# Reshaping a nanobody against a DUF493 protein

The target is a DUF493 domain-containing protein from Calditrichota.

Target sequence: MYKPEKIMIRLNNFMPNIEYPLQWKYSIIGRSLERIDKAVREVVDREYTLQFSHISSRGTYQSFILLVEVESEEMRESIFYDLKKHRDILHVL

Starting nanobody, numbered sequentially along the chain: QVQLVESGGGSVQAGGSLRLSCAASGSIFGIIVLGWFRQAPGKEREGVAALLSGGSTKYYANSVKGRFTVSLDNAKNTVYLQMNSLKPEDTALYYCAASNAVGPRVLDKEGFAYWGQGTQVTVSA

Folding the sequences together gives this model.
């Protein structure tokens, strides 16, 4: 899937193989650790680390960092969109 | 900055039960996994049980499944290990552990940032 934010990379047509694989970070917001962990397990079929980031001032929302090694831009984007559409994930960056 | 204090160890006959407690204090916000490890003389420290801090997702070593239960009392910031049907091979120093991150192998000691001093469990034949 094409993303508009990659226009400069597409114009140069430069994709050095040293960009992948790499450890990628997704910032994830949801209501509970266990629902987020379950959601990540449903989306990601490889090893990952889930790290606490912060909790909202009212305690309603929790933020986590998902660390996963991605082997391509296609994998990275597929994980992003599958997380974004998951009902238990309120926001992903 | 996180302190973990274990209690409840002791000596028991094979087939008996013990309940270990681990009180957590200090900067405990952001702890997302808590667990129990054990180390027998001459052996490496091994993971026994762990849970996510929500209290419902739990992990057990195969050697203790069906016999041990890990649980959390959020009001007291205390994690428990209920040990039933104890065997002499369960004899070890038991440690409480915690972390702000959970990795793919939840019972690996390398995933844990904070450790207690341990409580001895001795099981007689």
């Amino acid at each position: 899937m094409y993303k508009p934010e990659k226009i400069m990379i597409r114009l140069n047509n430069f994709m050095p193989n040293i960009e992948y694989p790499l450890q990628w970070k997704y910032s994830i917001i949801g209501r509970s650790l266990e629902r987020i962990d379950k959601a990540v397990r449903e989306v990601v079929d490889r090893e990952y680390t889930l790290q606490f980031s912060h909790i909202s001032s009212r305690g309603t929302y929790q933020s986590f960092i998902l660390l996963v090694e991605v082997e391509s831009e296609e994998m990275r984007e597929s994980i992003f969109y599958d997380l974004k559409k998951h009902r238990d994930i309120l926001h992903v960056l | 900055q996180v302190q973990l204090v274990e209690s409840g160890g002791g000596s028991v006959q094979a087939g008996g039960s013990l309940r270990l407690s681990c009180a957590a204090s200090g900067s405990i916000f952001g702890i997302i996994v808590l667990g129990w490890f054990r180390q027998a003389p001459g052996k490496e420290r091994e993971g026994v049980a762990a849970l996510l801090s929500g209290g419902s997702t739990k992990y057990y070593a195969n050697s203790v499944k069906g016999r041990f239960t890990v649980s959390l009392d959020n009001a007291k910031n205390t994690v428990y290990l209920q040990m039933n049907s104890l065997k002499p091979e369960d004899t070890a120093l038991y440690y409480c552990a915690a972390s702000n991150a959970v990795g793919p192998r939840v019972l690996d000691k390398e995933g844990f940032a904070y450790w207690g001093q341990g409580t001895q469990v001795t099981v007689s034949a």

Every structure and every change in binding here is computed, not measured.

## The CDR loops on the target's helix and strands

Problem 1. The starting nanobody is our first template. Its Ser53 in CDR2 grazes target Leu33, and its Val102 in CDR3 pairs backbones with target Leu50. Does mutating serine 53 to glycine and valine 102 to tyrosine improve or worsen binding?

Solution. It worsens predicted binding, so the template stays. Tyr102 keeps the pairing and hydrogen-bonds to target Asp37 and Arg41, but binder Leu52 and Gly55 lose contacts with that helix. The ring may displace CDR2, though either mutation could be responsible.

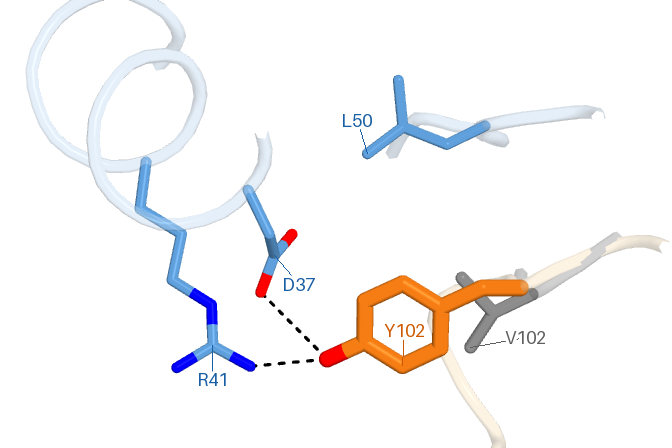
Valine 102 to tyrosine, old side chain gray and new orange, with target Asp37, Arg41 and Leu50 in blue. These views use one predicted model apiece and draw its polar contacts as dashes; the discussion ignores those that don't recur across predictions.

Problem 2. Binder Gly54 in CDR2 brushes target Glu34. Does glycine 54 to asparagine make the association less stable?

Solution. Yes, far less stable in the prediction, with no reliable pose, and the mutation is dropped. The turn may need backbone angles that favor glycine.

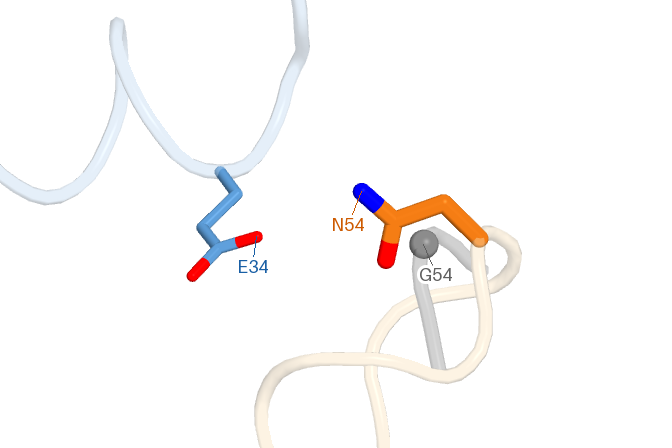
Glycine 54 to asparagine, beside target Glu34.

Problem 3. Binder Ile32 in CDR1 rests against target Leu33 and Phe52. Is binding preserved with isoleucine 32 to methionine?

Solution. No, predicted binding is reduced, so isoleucine stays. Methionine keeps those contacts and also reaches target Leu50, Gln51 and Phe64. The contacts don't explain the loss; perhaps isoleucine's stiffer shape fits better.

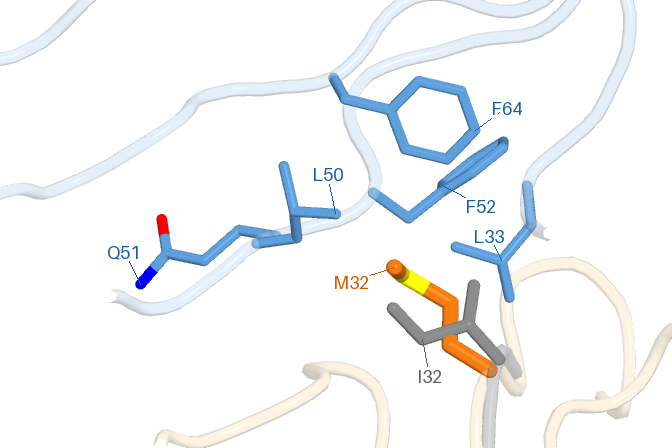
Isoleucine 32 to methionine, among target Leu33, Leu50, Gln51, Phe52 and Phe64.

Problem 4. Binder Gly30 in CDR1 just reaches target Phe52. Good or bad for binding: glycine 30 to lysine?

Solution. Neither, by prediction, and the template stands. Lysine lies against Phe52, apparently to little benefit.

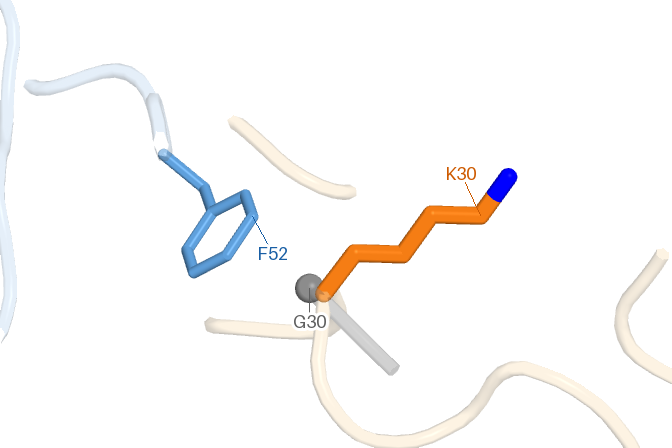
Glycine 30 to lysine, beside target Phe52.

Problem 5. Binder Tyr59 in CDR2 hydrogen-bonds to target Arg41, while Gly103 in CDR3 skims target Tyr48 and Thr49. With tyrosine 59 to isoleucine and glycine 103 to leucine, is binding tightened or loosened?

Solution. Greatly loosened, as modelled, with no trustworthy pose, so both are discarded. Isoleucine lacks tyrosine's hydrogen-bonding hydroxyl, a plausible cause that this round cannot isolate.

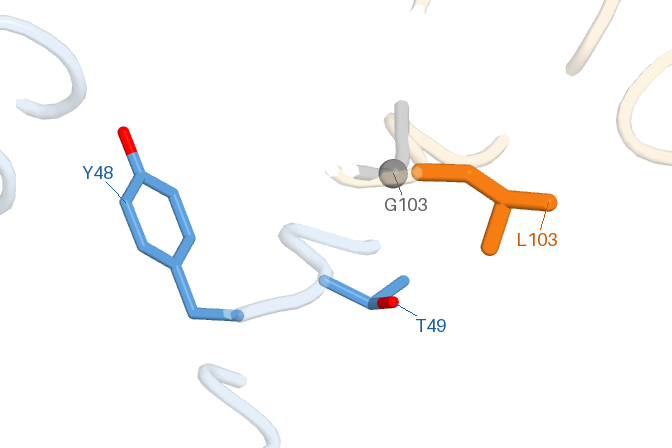
Glycine 103 to leucine, laid onto the template's pose near target Tyr48 and Thr49.

Problem 6. Binder Thr57 in CDR2 nestles against target Glu34 and hydrogen-bonds to it through the backbone. Would one expect threonine 57 to tyrosine to bind less well than the template?

Solution. Yes, much weaker binding is expected, so threonine stays. No convincing pose emerges; the ring may be too large so close to the helix.

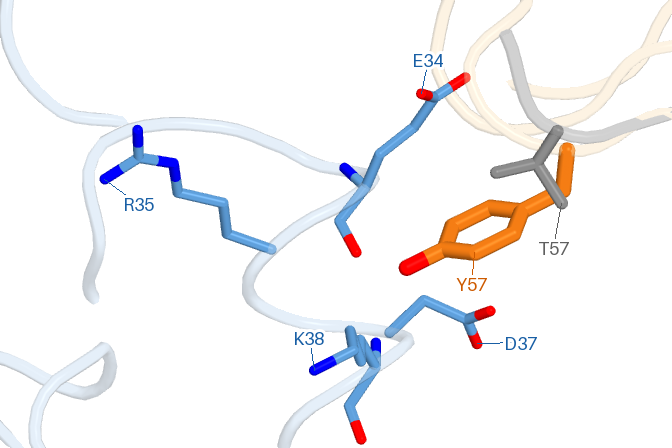
Threonine 57 to tyrosine, laid onto the template's pose near target Glu34, Arg35, Asp37 and Lys38.

Problem 7. Binder Leu52 in CDR2 covers target Leu33, Glu34 and Asp37, and Arg105 in CDR3 forms a salt bridge with target Glu47. Do leucine 52 to histidine and arginine 105 to histidine improve or worsen binding?

Solution. They sharply worsen predicted binding, leave the pose uncertain and are dropped. A polar ring may be a poor substitute for leucine's greasy surface, though the two effects are entangled.

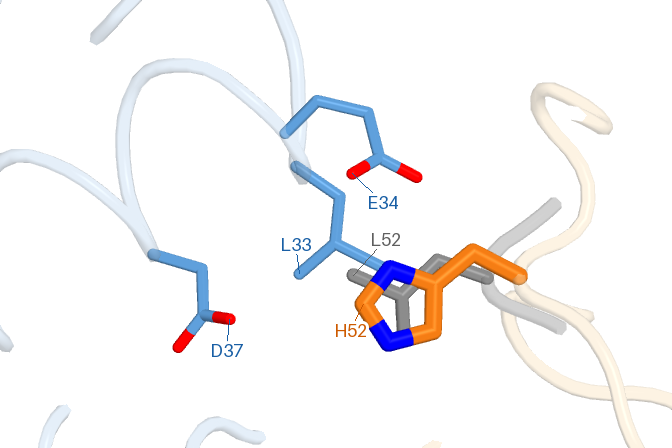
Leucine 52 to histidine, with target Leu33, Glu34 and Asp37.

## Along the target's edge strand

Problem 8. Binder Gly103 makes only glancing contact with target Tyr48 and Thr49. Does glycine 103 to tyrosine make the association less stable?

Solution. No, computed stability is about the same, and the template stays. Tyr103 leans on target Thr49, and binder Pro104 meets target Tyr48. There seems to be room here, but little reward for filling it.

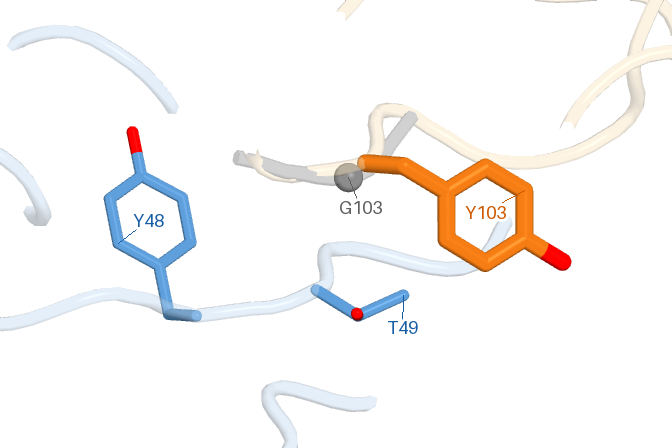
Glycine 103 to tyrosine, with target Tyr48 and Thr49.

Problem 9. Binder Phe29 in CDR1 sits against target Phe52. Is binding preserved with phenylalanine 29 to alanine?

Solution. Yes, essentially preserved in the prediction, though the mutation is not adopted. Alanine hardly reaches Phe52, suggesting that the aromatic contact contributes little.

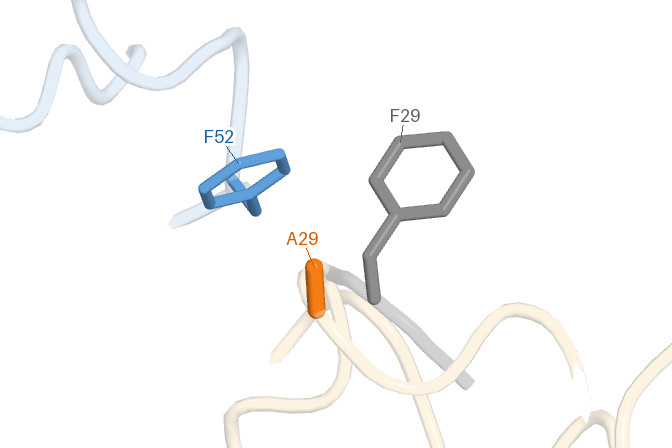
Phenylalanine 29 to alanine, beside target Phe52.

Problem 10. Binder Val102 hydrogen-bonds to target Leu50, backbone to backbone. Good or bad for binding: valine 102 to tryptophan?

Solution. Very bad, by prediction, with no dependable pose, so valine stays. Together with the tyrosine in round 1, this suggests that large rings crowd the space between the target's strand and helix.

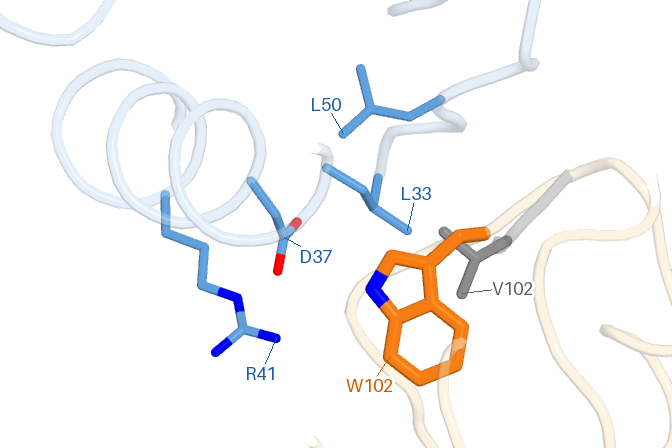
Valine 102 to tryptophan, among target Leu33, Asp37, Arg41 and Leu50.

## Around target Leu33 and Glu34

Problem 11. Binder Leu52 lies across target Leu33, Glu34 and Asp37, while its neighbor Ser53 grazes Leu33. With leucine 52 to methionine and serine 53 to tyrosine, is binding tightened or loosened?

Solution. Much loosened, as modelled, and neither is kept. Met52 holds only target Leu33, Tyr53 brushes target Glu34, and binder Ser56 and Thr57 lose their backbone bonds to Glu34. The pair probably shifts CDR2 off its seat.

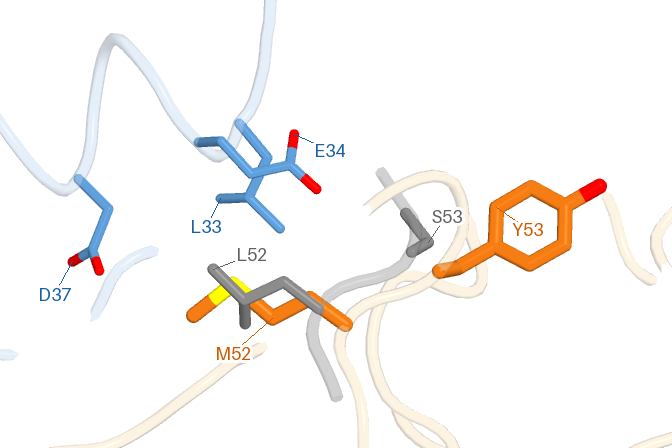
Leucine 52 to methionine and serine 53 to tyrosine, with target Leu33, Glu34 and Asp37.

Problem 12. Binder Ser53 lightly touches target Leu33, as binder Gly103 does target Tyr48 and Thr49. Would one expect weaker binding from serine 53 to arginine with glycine 103 to asparagine?

Solution. No, comparable binding is expected, and the template stands. Arg53 still only grazes Leu33, while the Asn103 backbone bonds to target Arg41 and nearby contacts shuffle. Neither new side chain engages much, which may explain the tolerance.

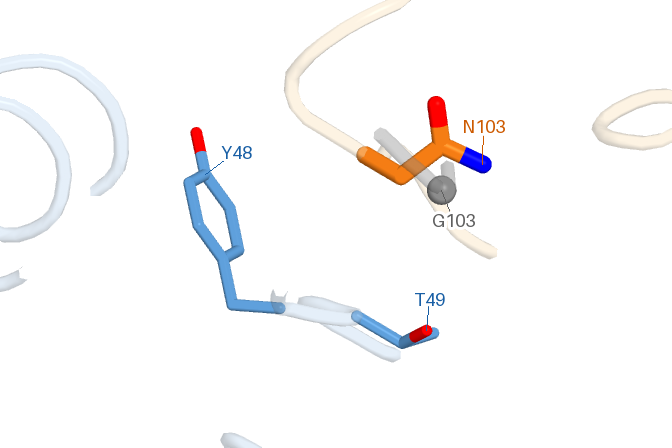
Glycine 103 to asparagine, with target Tyr48 and Thr49.

## From target Arg41 through the loop to Phe52

Problem 13. Binder Arg105 forms a salt bridge with Glu47 in the target's loop. Does arginine 105 to asparagine improve or worsen binding?

Solution. It improves predicted binding and becomes the template. Asn105 has no steady target contact, but binder Tyr59 gains a hydrogen bond to target Asp37, binder Val102 settles against target Leu50, and binder Phe29 reaches target Ile55. Binder Gly55 loses its bond to target Glu34. Exposed salt bridges often earn little, and releasing this one may let the binder seat better.

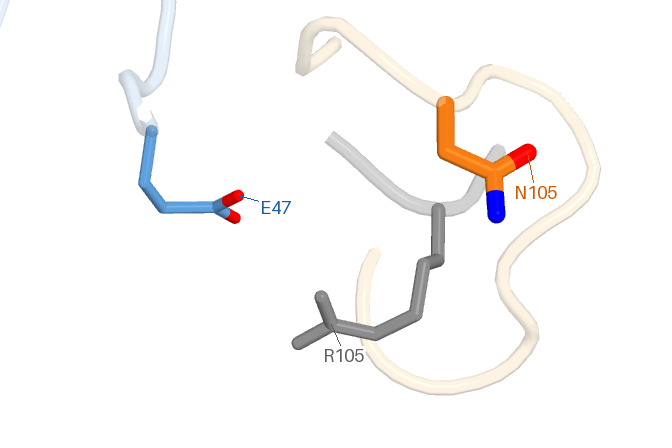
Arginine 105 to asparagine, near target Glu47.

Problem 14. In the new template's CDR3, Asn100 pairs backbones with target Phe52, and the Gly103 backbone bonds to target Arg41. Do asparagine 100 to tryptophan and glycine 103 to isoleucine make the association less stable?

Solution. Yes, computed stability falls steeply, and both are dropped. Trp100 keeps the pairing and touches target Gln51, while Ile103 trades Arg41 for target Thr49. Binder Tyr59 loses its bonds to target Asp37 and Arg41, so the added bulk may pry the binder from the helix.

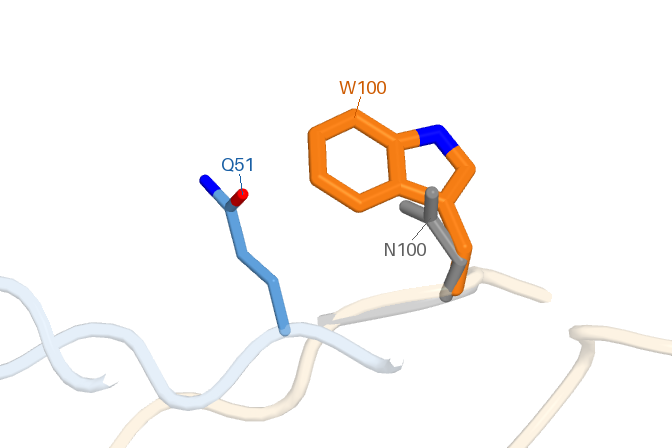
Asparagine 100 to tryptophan, beside target Gln51.

Problem 15. Binder Phe29 touches target Phe52 and Ile55, and binder Tyr59 hydrogen-bonds to target Asp37 and Arg41. With phenylalanine 29 to tryptophan and tyrosine 59 to phenylalanine, is binding tightened or loosened?

Solution. Greatly loosened in the prediction, so the template stays. Trp29 keeps only Phe52, and Phe59 rests on Arg41 without hydrogen bonds. As in round 5, the missing hydroxyl is the likely culprit, though it is never tested alone.

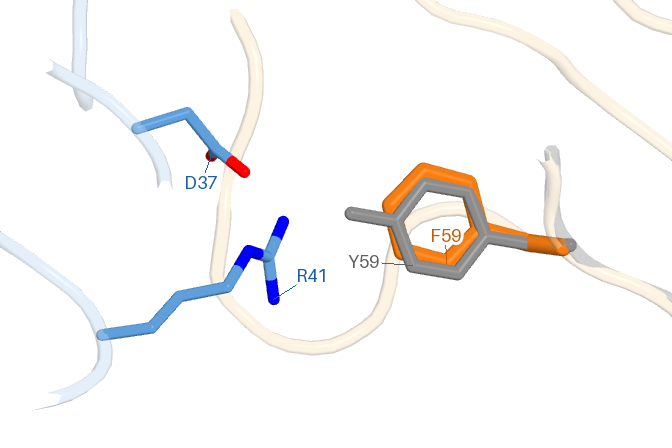
Tyrosine 59 to phenylalanine, with target Asp37 and Arg41.

Problem 16. Binder Gly30 skims target Phe52. Binder Pro104 lies against target Glu47 and Tyr48, its backbone bonded to target Arg41. Good or bad for binding: glycine 30 to tryptophan with proline 104 to tyrosine?

Solution. Bad, as modelled, and neither is kept. Trp30 meets Phe52, and Tyr104 spreads along the target's loop from Asp45 to Tyr48, pairing backbones with the latter. However, binder Tyr59 loses its hydrogen bonds to the helix, which may outweigh these gains.

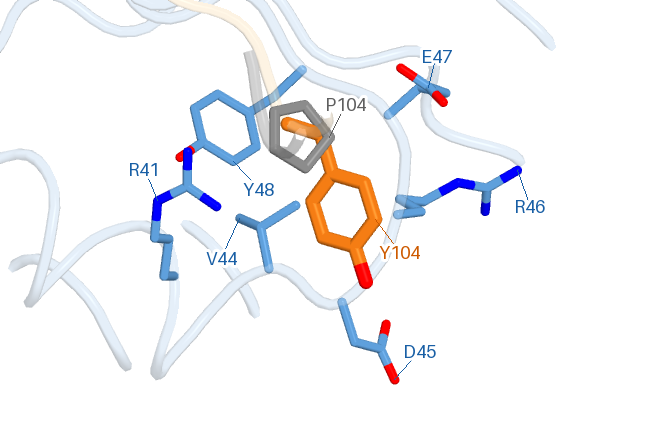
Proline 104 to tyrosine, with target Arg41 and Val44 through Tyr48.

Problem 17. Binder Ile32 spans target Leu33 and Phe52. With isoleucine 32 to valine, is binding tightened or loosened?

Solution. Loosened, by prediction, so isoleucine stays. Valine reaches only Leu33, and binder Tyr59 again loses its hydrogen bonds. With both shorter valine and longer methionine faring worse, this hydrophobic patch seems selective for shape.

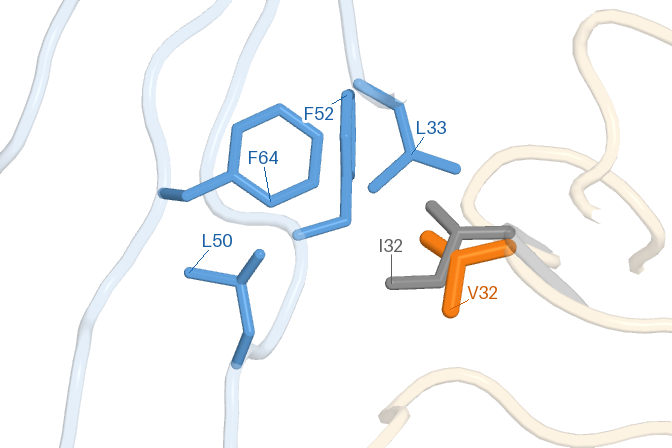
Isoleucine 32 to valine, among target Leu33, Leu50, Phe52 and Phe64.

Problem 18. Binder Phe29 contacts target Phe52 and Ile55, and binder Pro104 contacts target Arg41, Glu47 and Tyr48. Would one expect weaker binding from phenylalanine 29 to valine with proline 104 to arginine?

Solution. No, better binding is expected, and both mutations enter the template. Val29 has no steady target contact. Arg104 keeps the backbone bond to Arg41, hydrogen-bonds to the backbone of target Val44, and lies along target Asp45, Arg46 and Tyr48. Binder Gly55 regains target Glu34. Flexible, positive arginine may suit this partly acidic loop without disturbing binder Tyr59, but the credit belongs to the pair.

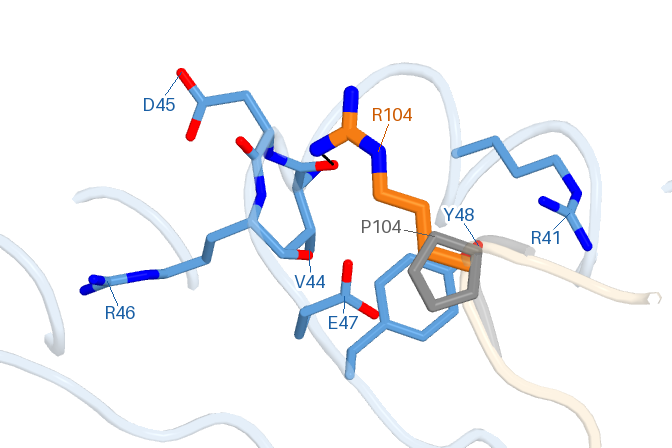
Proline 104 to arginine, with target Arg41 and Val44 through Tyr48.

## CDR1 at target Phe52, CDR2 at target Glu34

Problem 19. Binder Val29 has no lasting target contact, while binder Ser56 hydrogen-bonds to target Glu34 through backbone and side chain. Do valine 29 to phenylalanine and serine 56 to threonine improve or worsen binding?

Solution. Neither; the prediction looks neutral, and the template stays. Phe29 recovers target Phe52 and Ile55, while Thr56 only brushes Glu34. The effects may cancel, or both may be small.

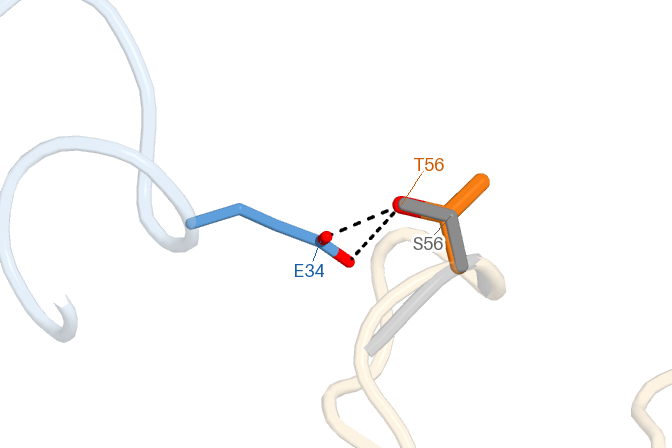
Serine 56 to threonine, beside target Glu34.

## The whole interface

The best design comes from round 18 and carries phenylalanine 29 to valine, proline 104 to arginine and arginine 105 to asparagine. It is predicted to bind far better than the start, with a confidently modelled interface.

Final sequence: QVQLVESGGGSVQAGGSLRLSCAASGSIVGIIVLGWFRQAPGKEREGVAALLSGGSTKYYANSVKGRFTVSLDNAKNTVYLQMNSLKPEDTALYYCAASNAVGRNVLDKEGFAYWGQGTQVTVSA

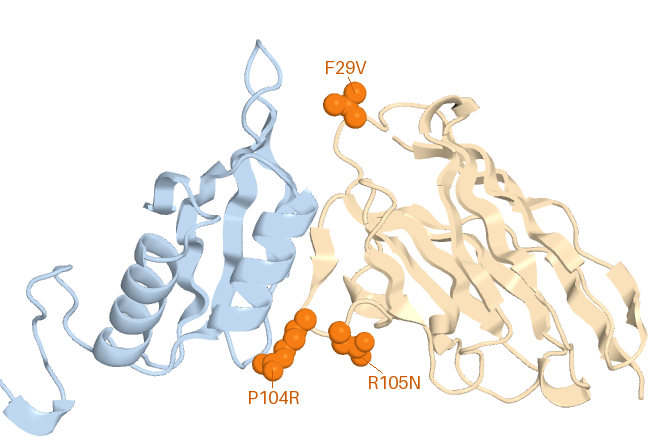
The final complex, with the target pale blue, the binder pale orange and side chains that differ from the start as orange spheres.

Against the target's helix, the predictions favor leaving CDR2 intact. That means hydrophobic Leu52, flexible Gly54 and a compact run from Gly55 to Thr57 that hydrogen-bonds to target Glu34. Binder Tyr59 appears to need its hydroxyl for target Asp37 and Arg41, since variants that lose those bonds fare worse.

Along the target's strand, they favor isoleucine at binder position 32 and backbone pairing through binder Asn100 and Val102, with a small, branched side chain at 102. At the target's loop, they favor binder Asn105 over the salt-bridging arginine, and binder Arg104, tested only alongside Val29.

Binder positions 29, 30, 53 and 103 tolerate some variation. The predictions argue against large rings at binder positions 57 and 102, and against any added contact that costs the hold on the target's helix.